# An antibody Fv against a HicA family toxin

The binder covers a surface made of an exposed loop, neighboring strands and one face of a helix, where tyrosines sit among charged side chains. This surface belongs to an Actinomycetes toxin of the HicA family, from a type II toxin-antitoxin system. All structures and binding outcomes here are computed predictions, not experimental measurements.

Target sequence: MDAMTAPAILADQLAERGLHVTNRGDHTVTVINPLRPHVGETVTDQGGRYITDYGYAIGVHGDEQATADRVAYLLGLPRPRLPRQPTHPEVAA

Starting Fv: VH: EVQLVESGGGLVQPGGSLRLSCAASGFDFDGDVPTWVRQAPGKGLEWVSYIEAFLGESYYADSVKGRFTISRDNSKNTLYLQMNSLRAEDTAVYYCARIPHGTRFHYWYVWGQGTLVTVSS VL: DIQMTQSPSSLSASVGDRVTITCQASQDIKSYLNWYQQKPGKAPKLLIYDKKSRYTGVPSRFSGSGSGTDFTFTISSLQPEDIATYYCQQKKNGPRTFGQGTKVEIK

The two are predicted to dock like this:
Amino acid sequence: MDAMTAPAILADQLAERGLHVTNRGDHTVTVINPLRPHVGETVTDQGGRYITDYGYAIGVHGDEQATADRVAYLLGLPRPRLPRQPTHPEVAA
Amino acid sequence: EVQLVESGGGLVQPGGSLRLSCAASGFDFDGDVPTWVRQAPGKGLEWVSYIEAFLGESYYADSVKGRFTISRDNSKNTLYLQMNSLRAEDTAVYYCARIPHGTRFHYWYVWGQGTLVTVSS
Amino acid sequence: DIQMTQSPSSLSASVGDRVTITCQASQDIKSYLNWYQQKPGKAPKLLIYDKKSRYTGVPSRFSGSGSGTDFTFTISSLQPEDIATYYCQQKKNGPRTFGQGTKVEIK
């Protein structure tokens, strides 16, 4: 309640992309593309990794934005372009 | 158009090595990497190896573990299979195949034409 | 790895016959099963993905059903061009393992 779990963060990231989250479990998220309602994914948080229902590791804890982009891609959305990145973090300079 | 073109097959002696290549075009290779499948003459299809597109973990059939190494070069849209310690039972046509992940409708089921590897004395 | 057991290994049927091929998985694979057709000297061609979905351009005489561990592929009215070997393949986990194949011939 007080802090979002990693699956809850992932679920919110998926919803932000216009996907329909149909289940928000303690360790699982089930999501569909509403424009392709026969297409869905169930993603399980397993040992710090996000695993699809077909055993494919698609992300890690702390990387929910990238994980959501990859899940959205599997559900038929295009991958976003990579954001512009400095050659090295400005914080280090 | 989505295409996969295998190369690098040939005749090799037992114990030898070959590297197969699979050149991909027409899809987001960085986001979905093809898999290797082989077929020995007169036999069925056998999954060989795949590599995860995003996290990079590699998986192998028991028959090739420790001898084959899958890799990729995203800048060249190319998947590789390094085959070491080859045996007669590795003789097969090797296919590169795009088998989409997930449950969506798929327009990206594509197989290459295959490349023949013959392991013979 | 998930073992896929396909039967029969071969069959002969007449044009117009209903043909049924079965595939059994060693563990629950839900609906993550594909069916392929392969003709000699050619790469496999996907017919059915995810249990029952026909791939683009595949005639309606080809269908799939089942779930869990037991799956069925059906050709409702066998045609001469359907002479081929048919394979199931599981897509439940990373090792995309295949059944042994079923050779279909015309009597």

Binder residues carry HC (heavy chain) or LC (light chain), and unprefixed residues are the target's. Numbering is sequential along each chain rather than following an antibody scheme.

Initially, HC Asp28 pairs with Arg79 and HC Glu52 with Arg49, while HC Phe54 reaches the helix and the light chain meets the loop at Asp53. Each mutant is built on the running best, beginning with this design.

## The heavy chain along the strands and helix

The mutant with HC phenylalanine 54 to threonine and HC histidine 101 to arginine should bind much less avidly than the running best. HC Phe54 in CDR-H2 lies against Tyr56, Ile58 and Arg70, and HC His101 in CDR-H3 against Tyr54 and Tyr56. The mutant has no reliable pose, so lost ring packing is only a plausible explanation.

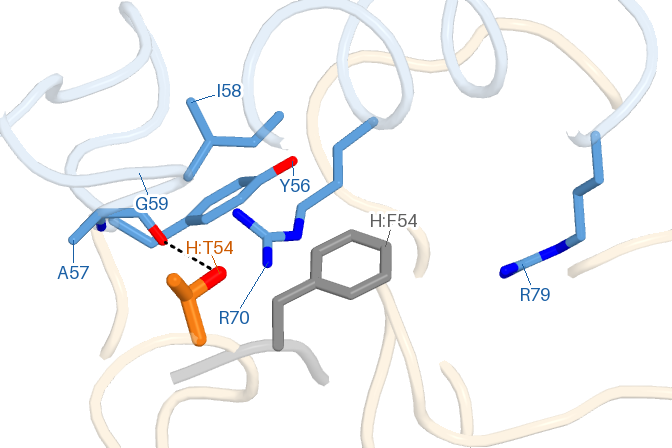
HC phenylalanine 54 to threonine near Tyr56, Ile58 and Arg70, with the old side chain gray, the new one orange and target residues blue. Throughout, dashed lines are the polar contacts of just the one model drawn; the text goes by what most predictions agree on, which may be fewer bonds.

For this binder, HC aspartate 28 to threonine with HC aspartate 30 to serine is predicted to hinder binding. In CDR-H1, HC Thr28 cannot keep the salt bridge to Arg79, and HC Ser30, like its predecessor, only grazes the target. The pose moves and HC Glu52 loses Arg49. Removing acids near an arginine probably costs attraction.

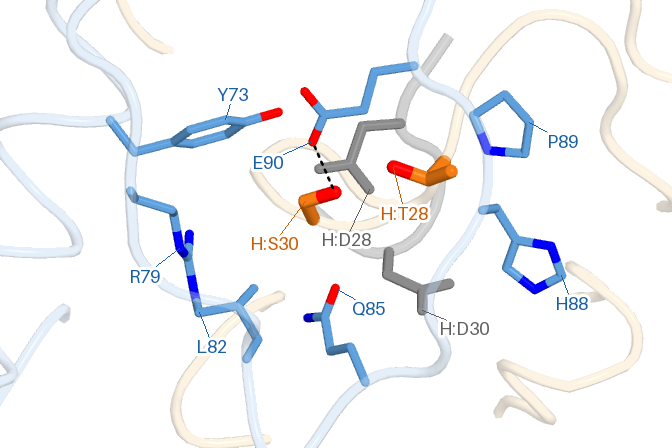
HC aspartate 28 to threonine and HC aspartate 30 to serine, with Tyr73, Arg79, Leu82 and Gln85.

Looking at HC leucine 55 to tryptophan with HC phenylalanine 105 to serine, the predicted binding verdict is strongly unfavorable. HC Leu55 rests on Ala57, Gly59 and Val60, whereas HC Phe105 merely brushes Val39. No dependable complex emerges; tryptophan may be too bulky to lie along this strand.

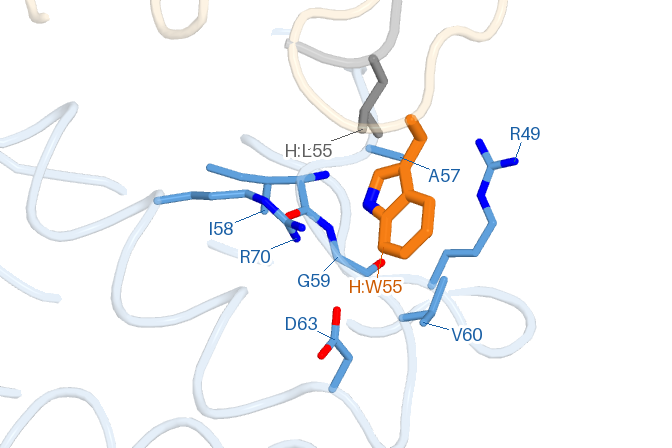
HC leucine 55 to tryptophan near Ala57, Gly59 and Val60.

Combining HC alanine 53 to tryptophan with HC leucine 55 to arginine likely makes a looser binder than the running best. A small residue skimming Tyr56 becomes a large one, and the leucine's nonpolar contact site receives a charge. Either could be responsible, since the model cannot place this mutant with confidence.

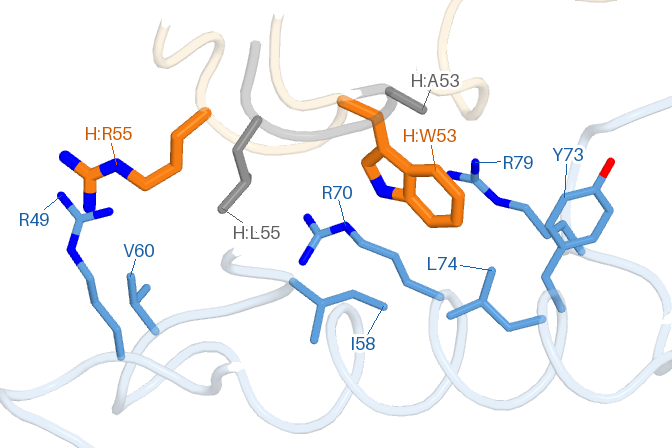
HC alanine 53 to tryptophan and HC leucine 55 to arginine near Arg49, Ile58, Val60 and Tyr73.

## The light chain at the Asp53 loop

Judged against the running best, LC lysine 92 to arginine with LC glycine 94 to isoleucine is expected to improve binding. In CDR-L3, LC Arg92 keeps the lysine's hydrogen bond to the Asp53 backbone and adds packing and a salt bridge there, though the backbone bond to Gly55 goes. LC Ile94 packs on Tyr56, where glycine only skirted Tyr54. In the shifted pose, LC Arg96 gains Tyr54 and HC Phe54 leaves Tyr56. Charge pairing and nonpolar burial may both contribute, and this pair becomes the running best.

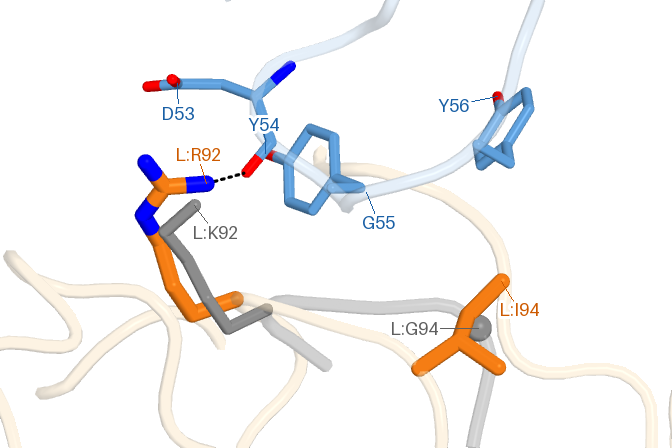
LC lysine 92 to arginine and LC glycine 94 to isoleucine, with Asp53, Tyr54, Gly55 and Tyr56.

The mutant with HC aspartate 28 to tryptophan and LC arginine 92 to aspartate should bind far less avidly than the running best. It removes the partners of Arg79 and Asp53 and yields no trustworthy pose. An acid facing Asp53 would presumably be repelled.

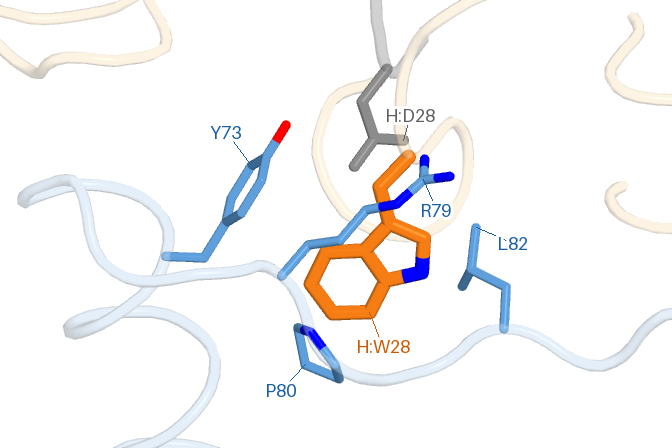
HC aspartate 28 to tryptophan near Tyr73, Arg79 and Leu82.

LC arginine 92 to glutamine with LC asparagine 93 to isoleucine is predicted to hinder binding. Glutamine preserves the hydrogen bond to the Asp53 backbone but loses the packing and salt bridge, while LC position 93 stays marginal. As the binder shifts, LC Ile94 and LC Arg96 lose their tyrosine packing, and HC Glu57, the running best's partner for Arg49, disengages. The hydrogen bond alone seems insufficient.

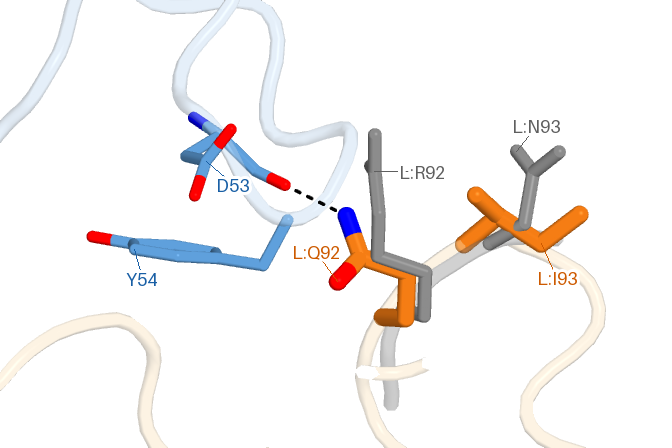
LC arginine 92 to glutamine and LC asparagine 93 to isoleucine beside Asp53 and Tyr54, with the old binder overlaid on the new pose.

## Between the helix and the loop tyrosines

For HC tyrosine 59 to arginine with HC phenylalanine 105 to tryptophan, the predicted verdict is neutral. HC Tyr59 has no stable contact at this stage, and its replacement sits near the like-charged Arg49. HC position 105 trades Arg36 for Leu74. HC Phe54 regains Tyr56 and LC Arg92 bonds to the Gly55 backbone, but HC His101 loses Tyr54. These changes may cancel, and neither mutation is kept.

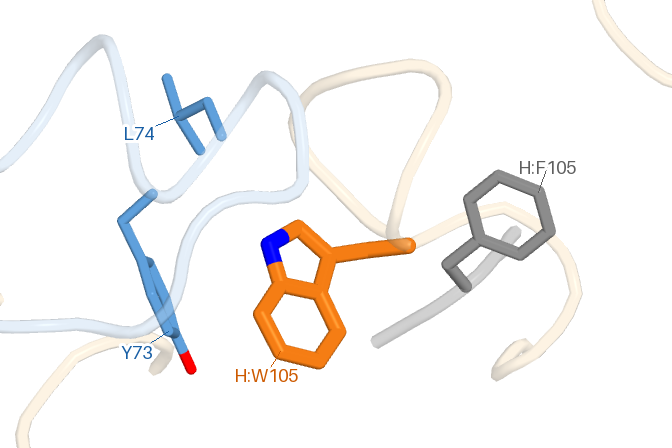
HC phenylalanine 105 to tryptophan beside Tyr73 and Leu74, with the old binder superimposed on the new pose.

Together, HC glycine 31 to aspartate, HC glutamate 52 to glutamine and HC threonine 103 to glycine likely make the binder neither tighter nor looser. Where glycine hardly reached, HC Asp31 hydrogen-bonds to Tyr73 and pairs with Arg79, but HC Asp28 loses that arginine. HC position 52 moves from Ala57 to Tyr56, position 103 gives up a faint Val39 contact, and HC Phe105 swaps Arg36 for the helix. This looks like an even exchange, so the running best stands.

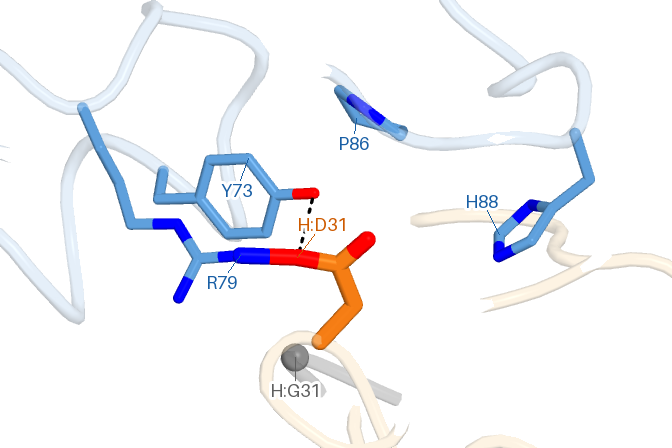
HC glycine 31 to aspartate near Tyr73 and Arg79.

Against the running best, HC glutamate 52 to aspartate, HC histidine 101 to leucine and HC glycine 102 to lysine confer essentially no predicted change in binding. The shorter acid loosens its contact with Ala57. HC Leu101 keeps both loop tyrosines, exchanging a hydrogen bond to Tyr56 for one to Tyr54, but loses Leu74. HC Lys102 newly bonds to Gly40 and pairs with Glu41. The contacts do not explain why these additions bring no gain, and the set is dropped.

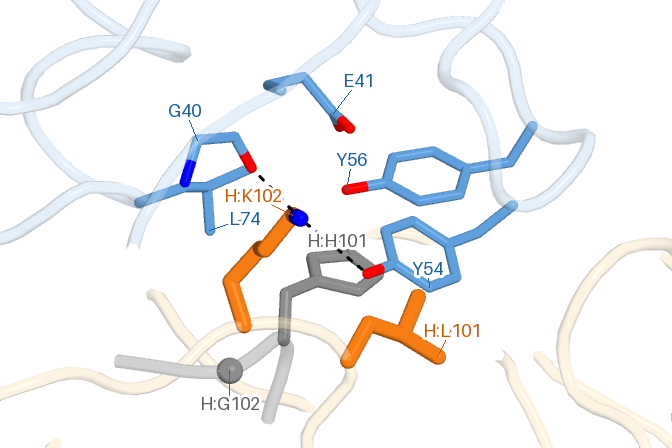
HC histidine 101 to leucine and HC glycine 102 to lysine, with Gly40, Glu41, Tyr54 and Tyr56.

The mutant with HC glycine 31 to proline, LC tyrosine 32 to glycine and LC arginine 96 to tyrosine should bind less avidly than the running best. Proline adds packing on Tyr73 and Leu74. However, LC Gly32 forfeits the hydrogen bond to Asp53 and packing on Asp53 and Tyr54, and LC Tyr96 retains only its bond to the Tyr54 backbone. Losses at the loop apparently outweigh gains at the helix.

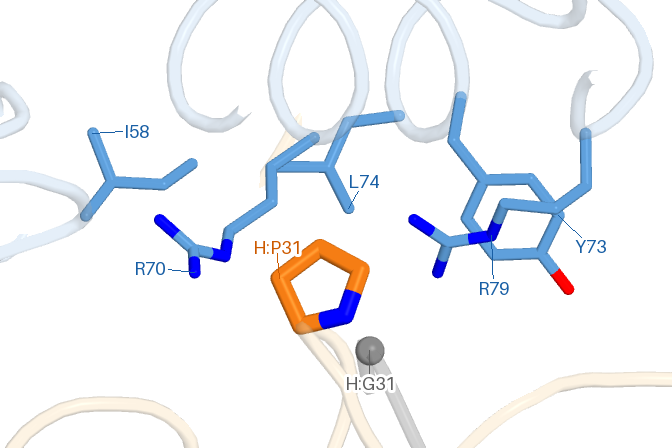
HC glycine 31 to proline near Tyr73, Leu74 and Arg79, with the old binder overlaid on the new pose.

HC aspartate 30 to glutamate, LC arginine 92 to phenylalanine and LC isoleucine 94 to tryptophan are expected to hinder binding severely. HC position 30 loses only a glancing contact with Arg79, and LC Trp94 still covers Tyr56. LC Phe92, though, can neither pair nor hydrogen-bond with Asp53 through its ring. LC Tyr32 also loses its bond to Asp53, and HC Glu57 loses Arg49, suggesting that polar anchoring has weakened.

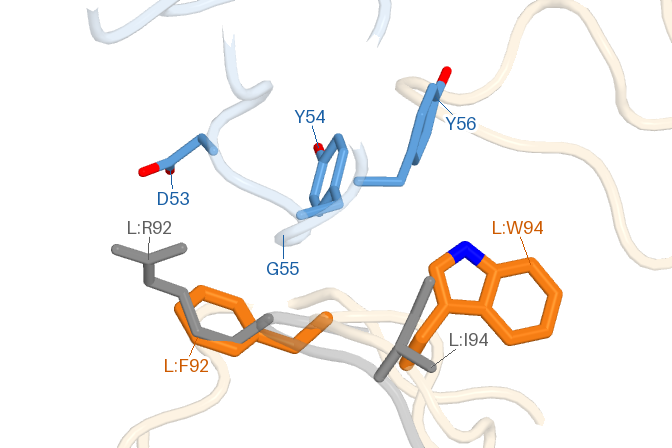
LC arginine 92 to phenylalanine and LC isoleucine 94 to tryptophan, with Asp53, Tyr54 and Tyr56.

Looking at HC glycine 31 to aspartate, HC alanine 53 to methionine and HC threonine 103 to glycine, the predicted verdict is favorable. HC Asp31 again bonds to Tyr73 and takes Arg79 from HC Asp28, while HC position 103 remains peripheral. HC Met53 reaches Tyr73, which alanine could not, and HC Phe54 settles onto Tyr73 and Leu74, although HC His101 leaves Tyr56. The earlier neutral mutant shares the aspartate and glycine, so the difference points to methionine, to retaining HC Glu52, or to both. These mutations join the running best.

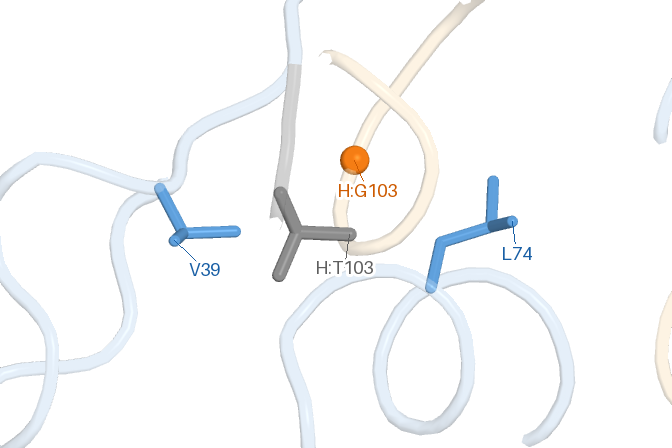
HC threonine 103 to glycine near Val39 and Leu74, with the old binder superimposed on the new pose.

## CDR-H3, CDR-H2 and CDR-L3 across the site

HC glycine 103 to leucine with HC histidine 106 to arginine likely leaves the binder neither tighter nor looser. Both positions previously only brushed the target. Leucine now packs on Arg36, Val39 and Leu75 and forms a backbone bond with Leu74, while arginine rests on Val39. Losing the HC Asp31 salt bridge and LC Lys91 packing on Tyr54 may offset this, and the pair is not retained.

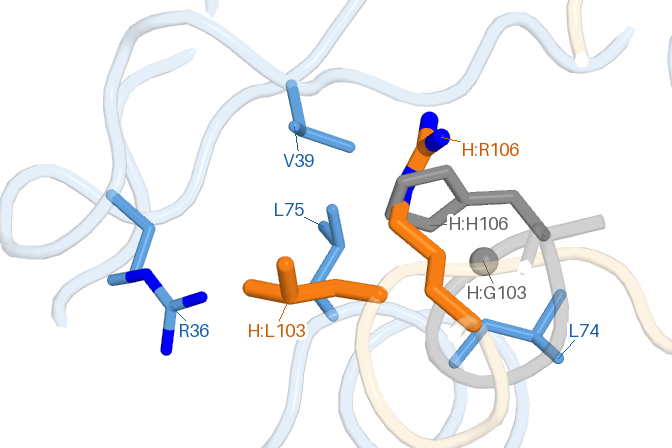
HC glycine 103 to leucine and HC histidine 106 to arginine, with Arg36, Val39, Leu74 and Leu75 and the old binder overlaid on the new pose.

Judged against the running best, HC phenylalanine 54 to valine, HC glycine 102 to alanine and HC phenylalanine 105 to methionine should greatly diminish binding. Valine keeps Arg70 but loses Ile58, Tyr73 and Leu74. Methionine leaves the helix for Arg36 and Val39, and HC Arg104 loses its hydrogen bonds to the helix backbone. Alanine's new hold on Tyr54 seemingly cannot compensate for uncovering the helix.

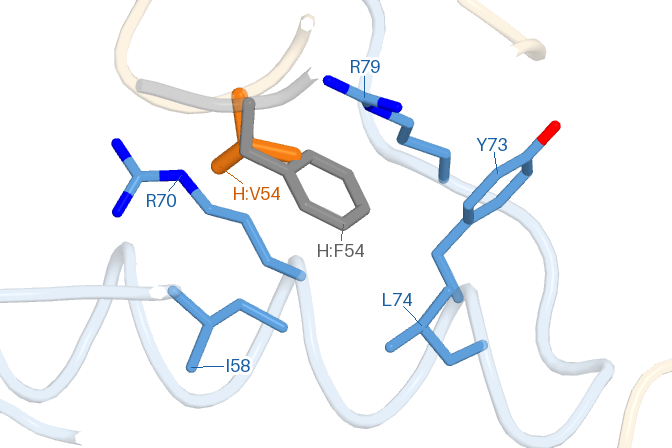
HC phenylalanine 54 to valine near Ile58, Arg70, Tyr73 and Leu74.

The mutant with HC glutamate 52 to tryptophan, HC glutamate 57 to lysine and LC arginine 92 to tyrosine should bind far less avidly than the running best. It adds bulk beside Tyr56, reverses the charge facing Arg49 and removes a positive partner of Asp53. With no credible pose, these possible causes cannot be separated.

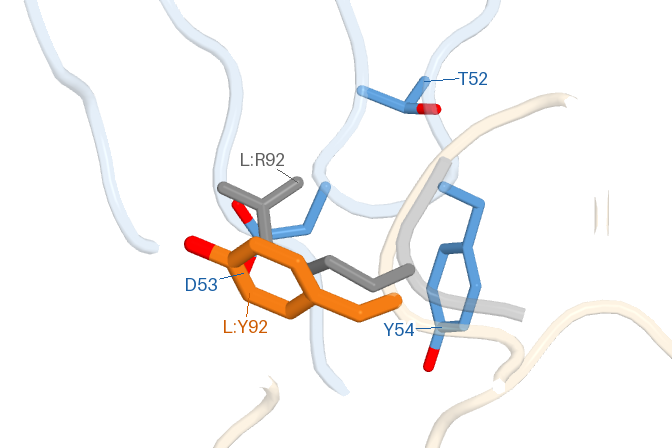
LC arginine 92 to tyrosine near Thr52, Asp53 and Tyr54, with the mutant laid onto the earlier design's pose.

HC tyrosine 59 to methionine with LC arginine 92 to phenylalanine is predicted to hinder binding sharply. In this running best, HC Tyr59 packs on Tyr56 and hydrogen-bonds to the Ala57 backbone; methionine does neither. LC Phe92 again only skims Asp53, and heavy-chain packing on Ile58, Tyr73 and Leu74 thins as the pose moves. Both mutations plausibly contribute.

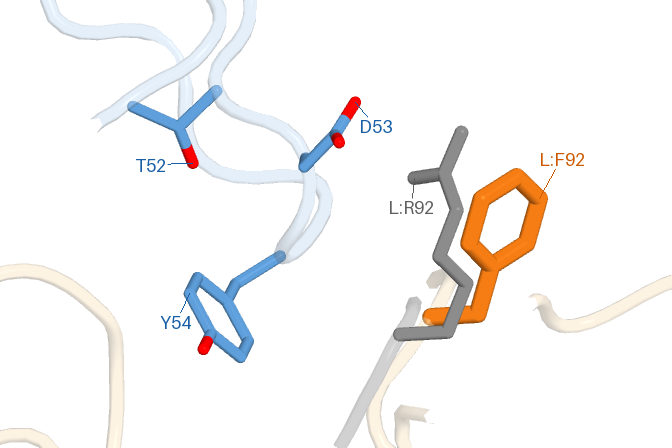
LC arginine 92 to phenylalanine beside Thr52, Asp53 and Tyr54.

## What the surface wants

The best design overall carries LC Arg92, LC Ile94, HC Asp31, HC Met53 and HC Gly103. It is predicted to bind far better than the starting Fv, with a moderately confident interface.

Final Fv: VH: EVQLVESGGGLVQPGGSLRLSCAASGFDFDDDVPTWVRQAPGKGLEWVSYIEMFLGESYYADSVKGRFTISRDNSKNTLYLQMNSLRAEDTAVYYCARIPHGGRFHYWYVWGQGTLVTVSS VL: DIQMTQSPSSLSASVGDRVTITCQASQDIKSYLNWYQQKPGKAPKLLIYDKKSRYTGVPSRFSGSGSGTDFTFTISSLQPEDIATYYCQQKRNIPRTFGQGTKVEIK

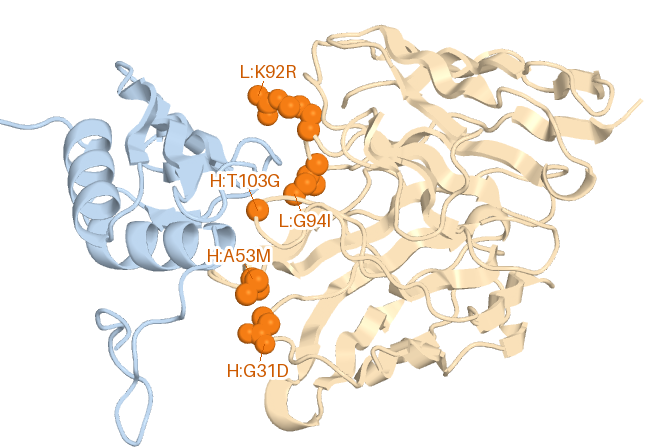
The whole final complex, with the target pale blue, the binder pale orange and side chains that differ from the start as orange spheres.

At the Asp53 loop, the predictions favor arginine at LC position 92, supported by LC Lys30 and LC Tyr32. The loop tyrosines suit packing partners: LC Arg96 for Tyr54, and LC Ile94 and HC Tyr59 for Tyr56. At the helix, they favor large nonpolar side chains over Tyr73 and Leu74, supplied by HC Met53, HC Phe54 and HC Phe105, with HC Arg104 bonding to the backbone. Acids at HC positions 31 and 57 complement Arg79 and Arg49, and HC Leu55 fits along the strand.

The predictions disfavor acidic or uncharged residues at LC position 92, small side chains at HC position 54, and tryptophan or arginine at HC position 55. Extra contacts toward Val39 or Glu41 bring no net predicted benefit. Because mutations always come in groups here, each preference remains an inference from combined changes.